# Fitting a Helical Minibinder to a DUF211 Domain-Containing Protein

The site on this DUF211 domain-containing protein posed a problem of mixed chemistry. Small nonpolar patches lay among acidic, basic and neutral polar groups, spread over helix, strands and loops. A binder covering such a surface must bury nonpolar atoms while compensating polar groups for the water they lose.

Target sequence: MVNQLIHIKRMVIDALKPRETTILDLSKALCLIKGVDEVETTVTEVDVKTETIKLIIKGRDINYEDIVKIMQENSAVIRSVDEINVSKASEETDSLE

Starting minibinder, 91 residues: NNYYTLEEIEYMLDELNKPANQLDAINDTLKAILKAQEGVEGEDEDVAPPGELTKKQKSTLYSIRQTIYLLDYVIYRRIKYLEKQREEMLQ

Co-folded model of the target and the binder:
């Protein structure tokens, strides 16, 4: 039986952030996650203390738990994952071992 | 057709603004605490210099701030809804 690895390639997340947390700082922090290649962040609504944002996160092998941790450290709240793209990868096809 | 009288709306707005103001004050205090801890680097989650917060303690405060922002969003959206109803009744 061939082992198959399922990789997250793209996620679209609806979230809340504190107004004082810039989308620049949040986007940089998310983009530094291993396996993330690109982050696009859009402010969709501004409220009294929060802003609603849309995050588009692309990469080779996105780890959702790492995204949750970075969001927590920035006091940002994931409300929903609205889109996800996953793919199969051959086990060890890109490995020297 | 209105579900509430103007007096009921004013009562509800007063009762929602109380917890909103309290949560905002708590969140501001937490922000100040975390800002005072910027640049303090501990390598161990459970160890920090005297008078400083550990990594685990900072993580807990960040989580509490997440909860407060979620509550702020819910409460302030309800306040905005009631304010809109009041405005429509006064026109």
């Amino acid at each position: 039986m061939v082992n198959q690895l399922i990789h997250i390639k793209r996620m679209v997340i609806d979230a809340l952030k504190p107004r004082e947390t810039t989308i620049l700082d949040l986007s940089k922090a998310l983009c530094l996650i291993k396996g993330v290649d690109e982050v696009e962040t859009t402010v969709t609504e501004v409220d009294v203390k929060t802003e609603t944002i849309k995050l588009i996160i692309k990469g080779r092998d996105i780890n959702y738990e790492d995204i949750v941790k970075i969001m927590q450290e920035n006091s940002a709240v994931i409300r929903s994952v609205d889109e996800i793209n996953v793919s199969k990868a051959s086990e060890e096809t890109d490995s020297l071992e | 057709n209105n579900y509430y009288t103007l007096e009921e709306i004013e009562y509800m707005l007063d009762e929602l603004n109380k917890p909103a103001n309290q949560l905002d004050a708590i969140n501001d205090t937490l922000k100040a605490i975390l800002k005072a801890q910027e640049g303090v680097e501990g390598e161990d989650e459970d160890v920090a210099p005297p008078g400083e917060l550990t990594k685990k303690q900072k993580s807990t405060l960040y989580s509490i701030r997440q909860t407060i922002y979620l509550l702020d969003y819910v409460i302030y959206r309800r306040i905005k809804y009631l304010e809109k109803q009041r405005e429509e009744m006064l026109q």

Structures and outcomes alike were computed rather than measured, with each mutation's effect inferred from the predicted interface. Each round mutated the current lead, meaning the best binder so far, and compared the variant with it.

## Round 1: Y62N/Q66S

On binder helix 2, Y62 lay against target Q72 and E73, while Q66 touched target Q72, S75 and V77 and hydrogen-bonded to the A76 backbone. Y62N/Q66S likely disfavored complex formation strongly. No reliable pose emerged. The shorter side chains may have lost these contacts, but their effects could not be separated.

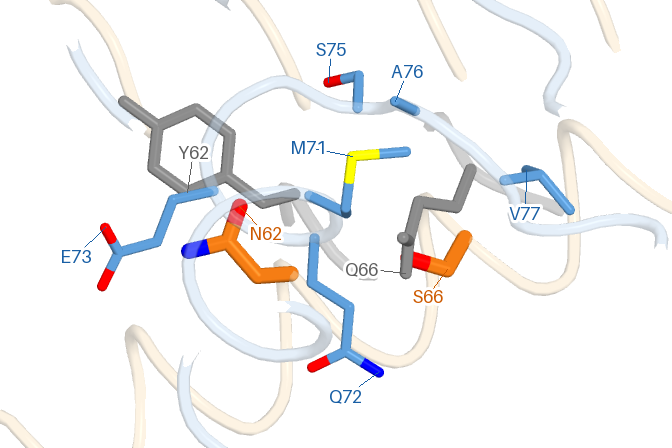
Y62N/Q66S near target Q72, E73, S75, A76 and V77, with old side chains gray, new ones orange and target residues blue. Only one of the repeated predictions is pictured each time, with dashes for its possible hydrogen bonds; only those that persist from model to model count as bonds in the text.

## Round 2: Y62T

Y62T changed only the tyrosine resting on target Q72 and E73. The predicted verdict was a severely impaired binder, which could not be placed with confidence. Threonine, short and branched near the backbone, probably covered too little of the target helix.

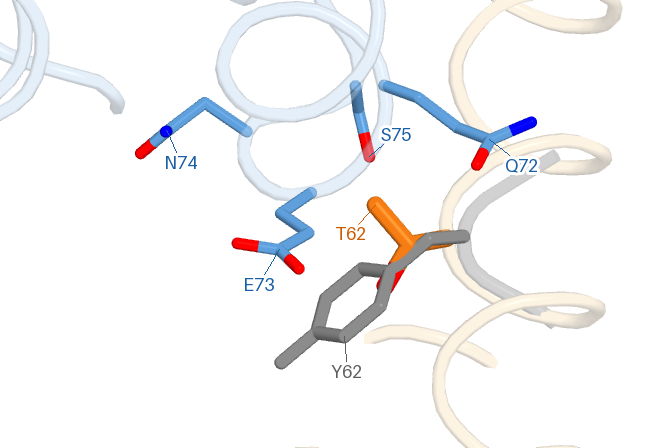
Y62T laid onto the earlier design's pose, beside target Q72, E73, N74 and S75.

## Round 3: K31N/R65N

K31N/R65N replaced two partners of target E20: K31 on binder helix 1 leaned against it, and R65 on helix 2 formed a salt bridge with it. In short, binding was likely far worse. The pose became uncertain, plausibly because positive charge had been withdrawn from an acidic loop residue, although neither mutation was isolated.

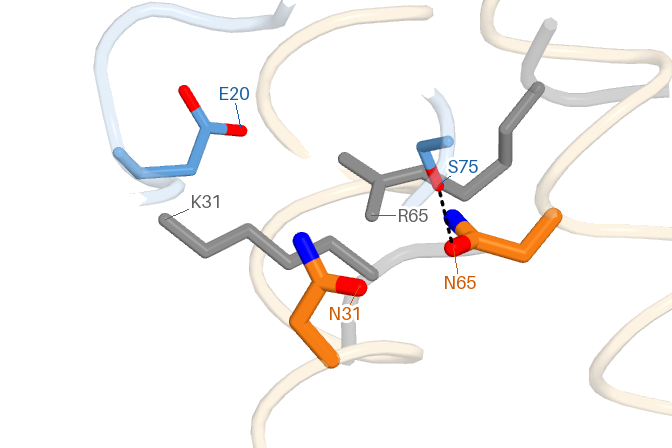
K31N/R65N with target E20 and S75.

## Round 4: K31Y

K31Y replaced the lysine beside target E20 while sparing binder R65. It likely disfavored complex formation by a wide margin. No dependable arrangement was found, suggesting that a neutral ring could not substitute for a flexible, positively charged chain.

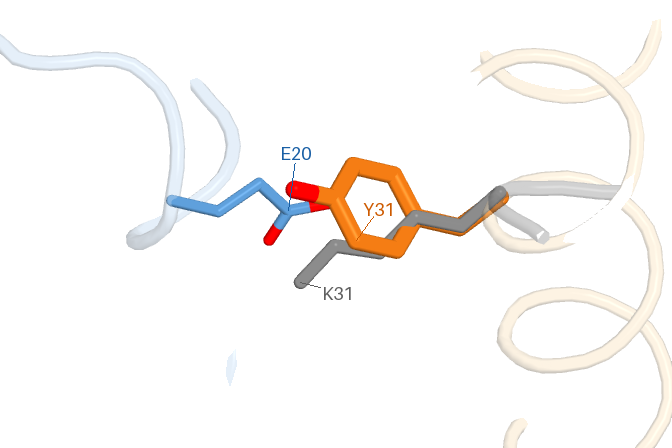
K31Y beside target E20.

## Round 5: Q66Y

Q66Y exchanged the glutamine that reached the backbone of target A76 for an aromatic residue. The computed verdict was a greatly impaired binder. Its placement was unresolved. Tyrosine may have been too bulky to fit among target Q72, S75 and V77 while reproducing the hydrogen bond.

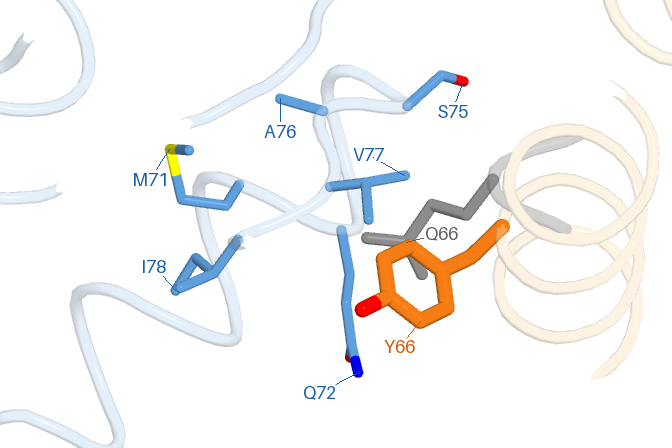
Q66Y among target M71, Q72, S75, A76, V77 and I78.

## Round 6: Y62L

Y62L put an aliphatic chain in place of the ring lying on target Q72 and E73. In brief, binding was likely better, and this variant became the current lead. Leucine kept both contacts, and binder R65 gained a hydrogen bond to target S75. Longer than threonine but smaller than tyrosine, leucine may have covered the nonpolar stems of the target side chains while letting its neighbors settle.

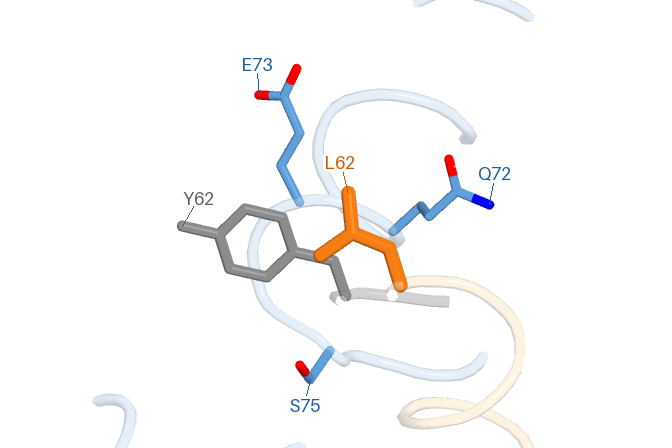
Y62L with target Q72, E73 and S75.

## Round 7: M89L

M89L altered a residue near the end of binder helix 2 that had no persistent target contact. It likely left complex formation essentially unaffected and was not kept. Leucine also lacked a steady partner, consistent with a position outside the interface.

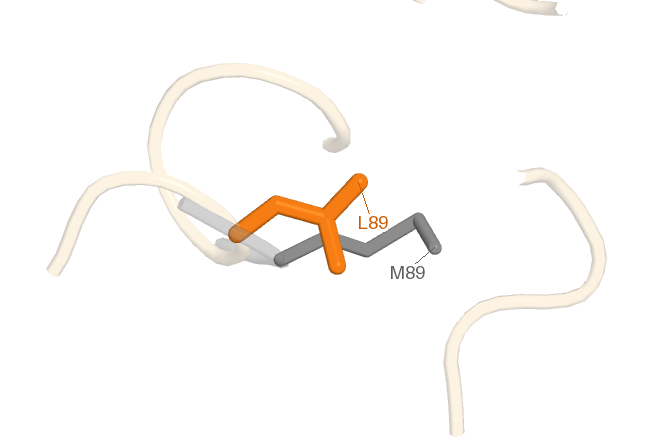
M89L, with no target residue close enough to draw.

## Round 8: K31F/L62R

In the current lead, binder K31 formed a salt bridge with target E20, and binder L62 rested on target Q72 and E73. For K31F/L62R, the predicted verdict was a severely impaired binder. No trustworthy pose remained. Losing the ion pair, putting charge into the leucine's place, or both could have been responsible.

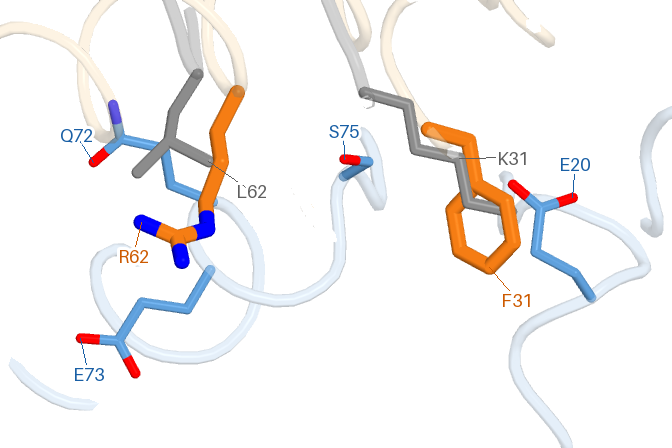
K31F/L62R with target E20, Q72, E73 and S75.

## Round 9: S63F

S63F enlarged a serine on binder helix 2 that only grazed target Q72. Put briefly, binding was likely much worse. The complex could not be modelled confidently, perhaps because there was no room for a phenyl ring. A light contact need not imply empty space.

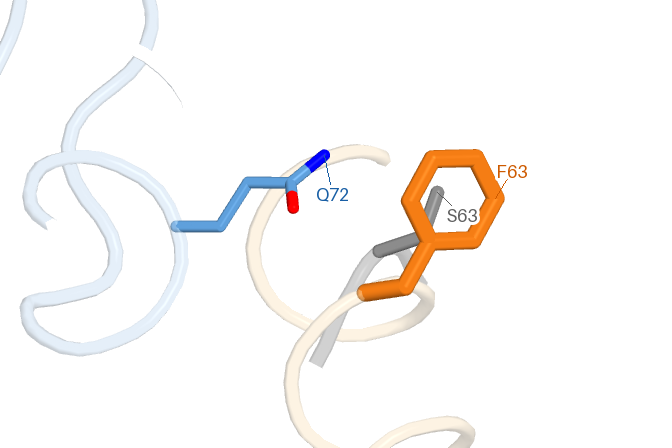
S63F beside target Q72.

## Round 10: Y73L

On binder helix 2, Y73 lay against target L16 and hydrogen-bonded to target E45 and R79. Y73L likely disfavored complex formation strongly and left the pose undefined. Leucine lacks both the ring and the hydroxyl, which probably allowed tyrosine to serve nonpolar and charged strand residues at once.

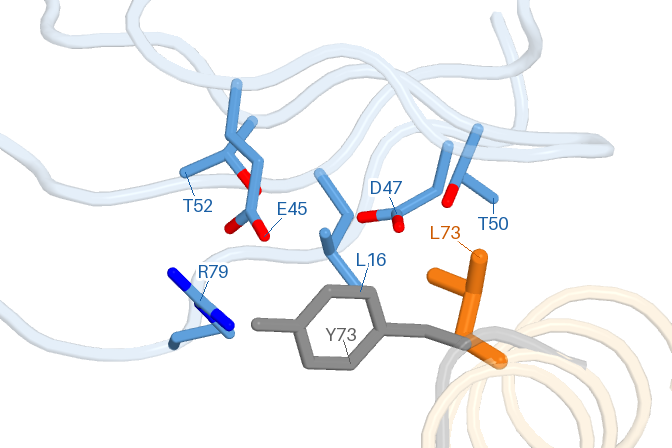
Y73L laid onto the earlier design's pose, near target L16, E45 and R79.

## Round 11: P19I/L70A

P19I/L70A changed a proline in binder helix 1 with no lasting target contact and a leucine in helix 2 that brushed target L16 and V77. The computed verdict was an improved binder, and both mutations entered the current lead. Binder A70 sat against target V77, while I19 found no steady partner. Alanine may have allowed a closer approach, or removing proline may have regularized helix 1, so neither could be credited alone.

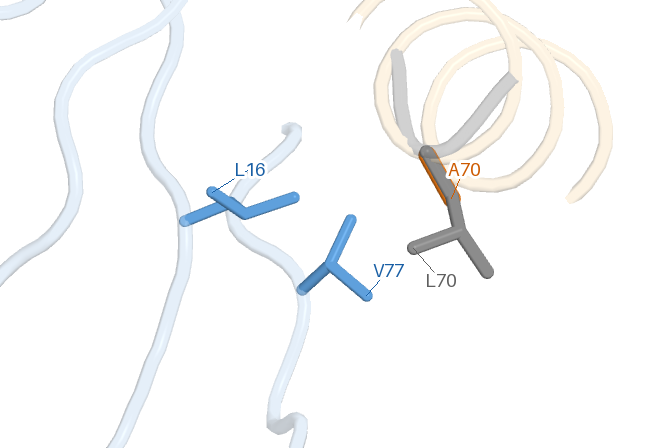
L70A with target L16 and V77.

## Round 12: M89L

M89L was applied to the new lead, in which the methionine still had no stable target contact. In short, binding was likely unchanged, and methionine stayed. Leucine gained no partner. Binder A70 lost its contact with target V77, a distant effect with no evident explanation.

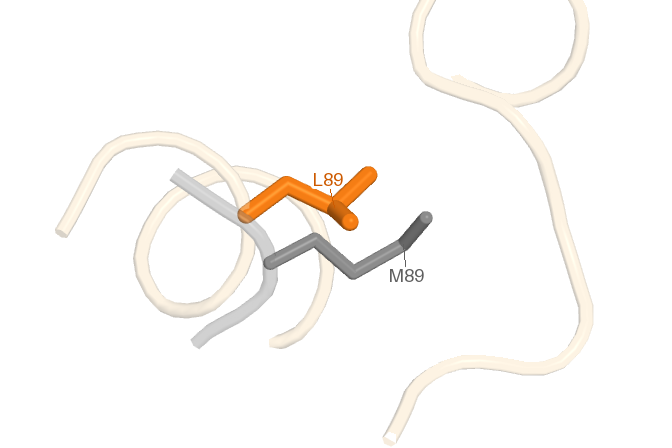
M89L, with no target residue within drawing range.

## Round 13: Q66E

Q66E placed a similarly shaped carboxylate where the binder's amide had bonded to the backbone of target A76. It likely disfavored complex formation sharply. No reliable pose was obtained. Charged glutamate cannot donate a hydrogen bond and is costly to bury, so this result and Q66Y together suggested that both chemistry and size mattered.

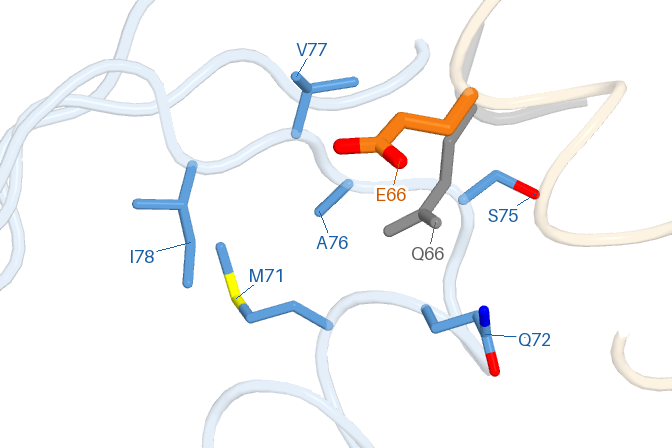
Q66E laid onto the earlier design's pose, near target Q72, S75, A76 and V77.

## Round 14: D24W

D24W replaced an aspartate on binder helix 1 that lightly touched target K49. The predicted verdict was a greatly impaired binder. Tryptophan did lie against K49, but binder R65 lost its hydrogen bond to target S75, binder Y76 its contact with K49, and binder R77 a salt bridge to target D47. The large ring probably gained its local contact by displacing the wider interface.

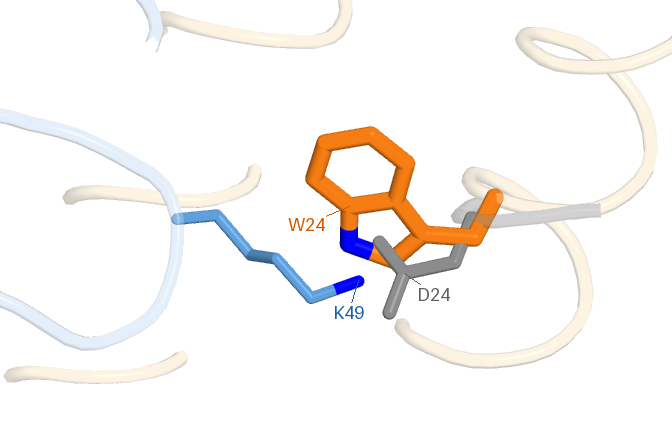
D24W beside target K49.

## Round 15: Y73I

Y73I removed the tyrosine that, in this lead, touched target L16 and hydrogen-bonded to target R79. In brief, binding was likely far worse. As with leucine, no convincing pose appeared, supporting the inference that hydrophobicity alone was insufficient here.

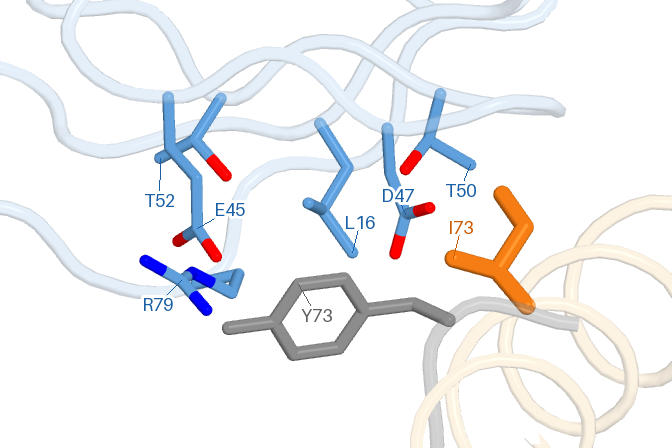
Y73I near target L16, E45, D47, T50, T52 and R79.

## Round 16: R65H

R65H shortened the binder side chain that hydrogen-bonded to target S75. It likely disfavored complex formation heavily, and the binder's position became uncertain. Histidine, usually neutral, probably lacked both the reach toward S75 and the charge to complement nearby target E20.

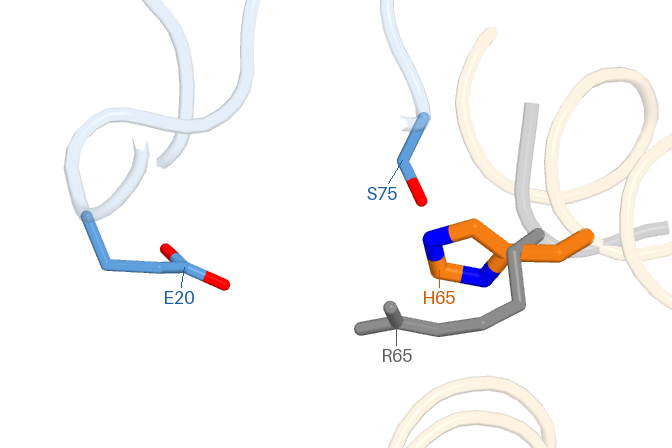
R65H laid onto the earlier design's pose, with target E20 and S75.

## Round 17: D72F

D72F replaced an aspartate on binder helix 2 that rested against target K49. The computed verdict was an improved binder, which became the current lead. Phenylalanine kept the K49 contact, although binder L62 no longer touched target E73. Lysine has a long hydrocarbon stem, which the ring may have covered better than aspartate did. The contrast with D24W suggested that the size and position of a ring near K49 mattered.

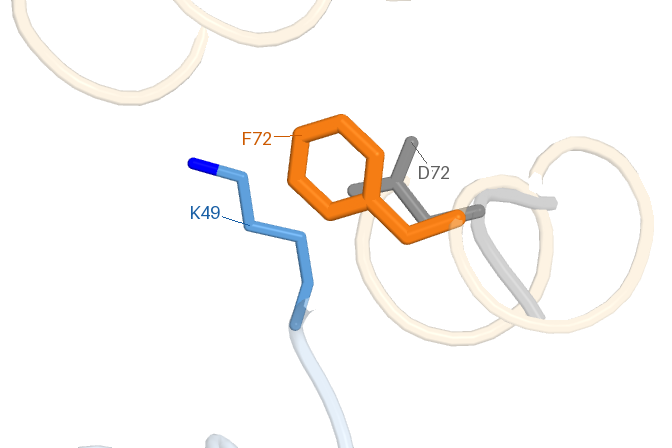
D72F beside target K49.

## Round 18: S63T

S63T added a methyl group to the serine that skimmed target Q72. Put briefly, binding was likely about the same, and serine was retained. Threonine hydrogen-bonded to Q72, and binder S59 gained hydrogen bonds to the same residue, including through backbone. These bonds may merely have replaced equally good ones with water.

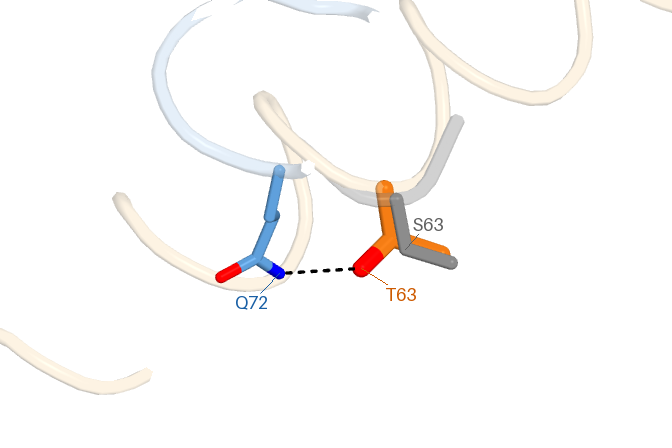
S63T beside target Q72.

## Round 19: Y69K

On binder helix 2, Y69 nestled against target P18, T50 and S75 and hydrogen-bonded to target E20. Y69K likely disfavored complex formation strongly. No credible pose remained. Although lysine could in principle pair with E20, it probably could not replace a broad ring spanning several target segments.

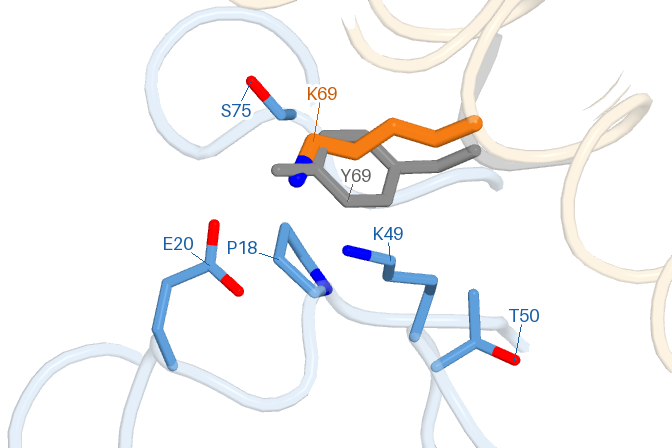
Y69K laid onto the earlier design's pose, among target P18, E20, K49, T50 and S75.

## The resulting design

The best design came from round 17 and carried P19I/Y62L/L70A/D72F. Its interface was confidently modelled, and its predicted binding was far better than that of the start.

Final sequence: NNYYTLEEIEYMLDELNKIANQLDAINDTLKAILKAQEGVEGEDEDVAPPGELTKKQKSTLLSIRQTIYALFYVIYRRIKYLEKQREEMLQ

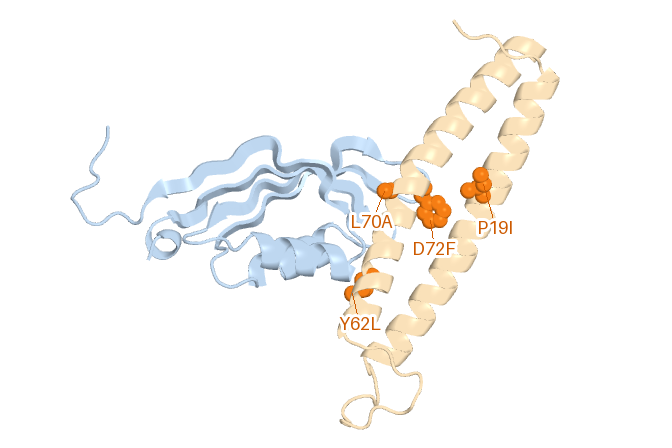
The final complex, with the target pale blue, the binder pale orange and side chains that differ from the start as orange spheres.

## What this target wants from a binder

The predictions favored an interface carried by binder helix 2, with side chains that combined reach, packing and hydrogen bonding. R65 reached target S75, and the neutral amide of Q66 met the backbone of target A76. Y69 covered target P18, T50 and S75 while bonding to E20, and Y73 covered target L16 while bonding, in the final model, to E45. Binder Y76 lay on target V48 and K49, and binder R77 paired with target E45, although neither binder position was varied.

Around this core, the predictions favored leucine at binder position 62 against target Q72, phenylalanine at 72 against target K49, and a small residue at 63. Alanine at 70 was favored in combination with isoleucine at 19. On helix 1, they favored retaining K31, earlier a partner of target E20, and D24, which finally formed a salt bridge with target K49.

The predictions argued against aromatic replacements at binder positions 24, 31, 63 and 66, threonine at 62, a shorter residue at 65, negative charge at 66, and loss of the tyrosine at 69 or 73. An added contact did not by itself improve predicted binding, and had to be judged together with its effects on the rest of the interface.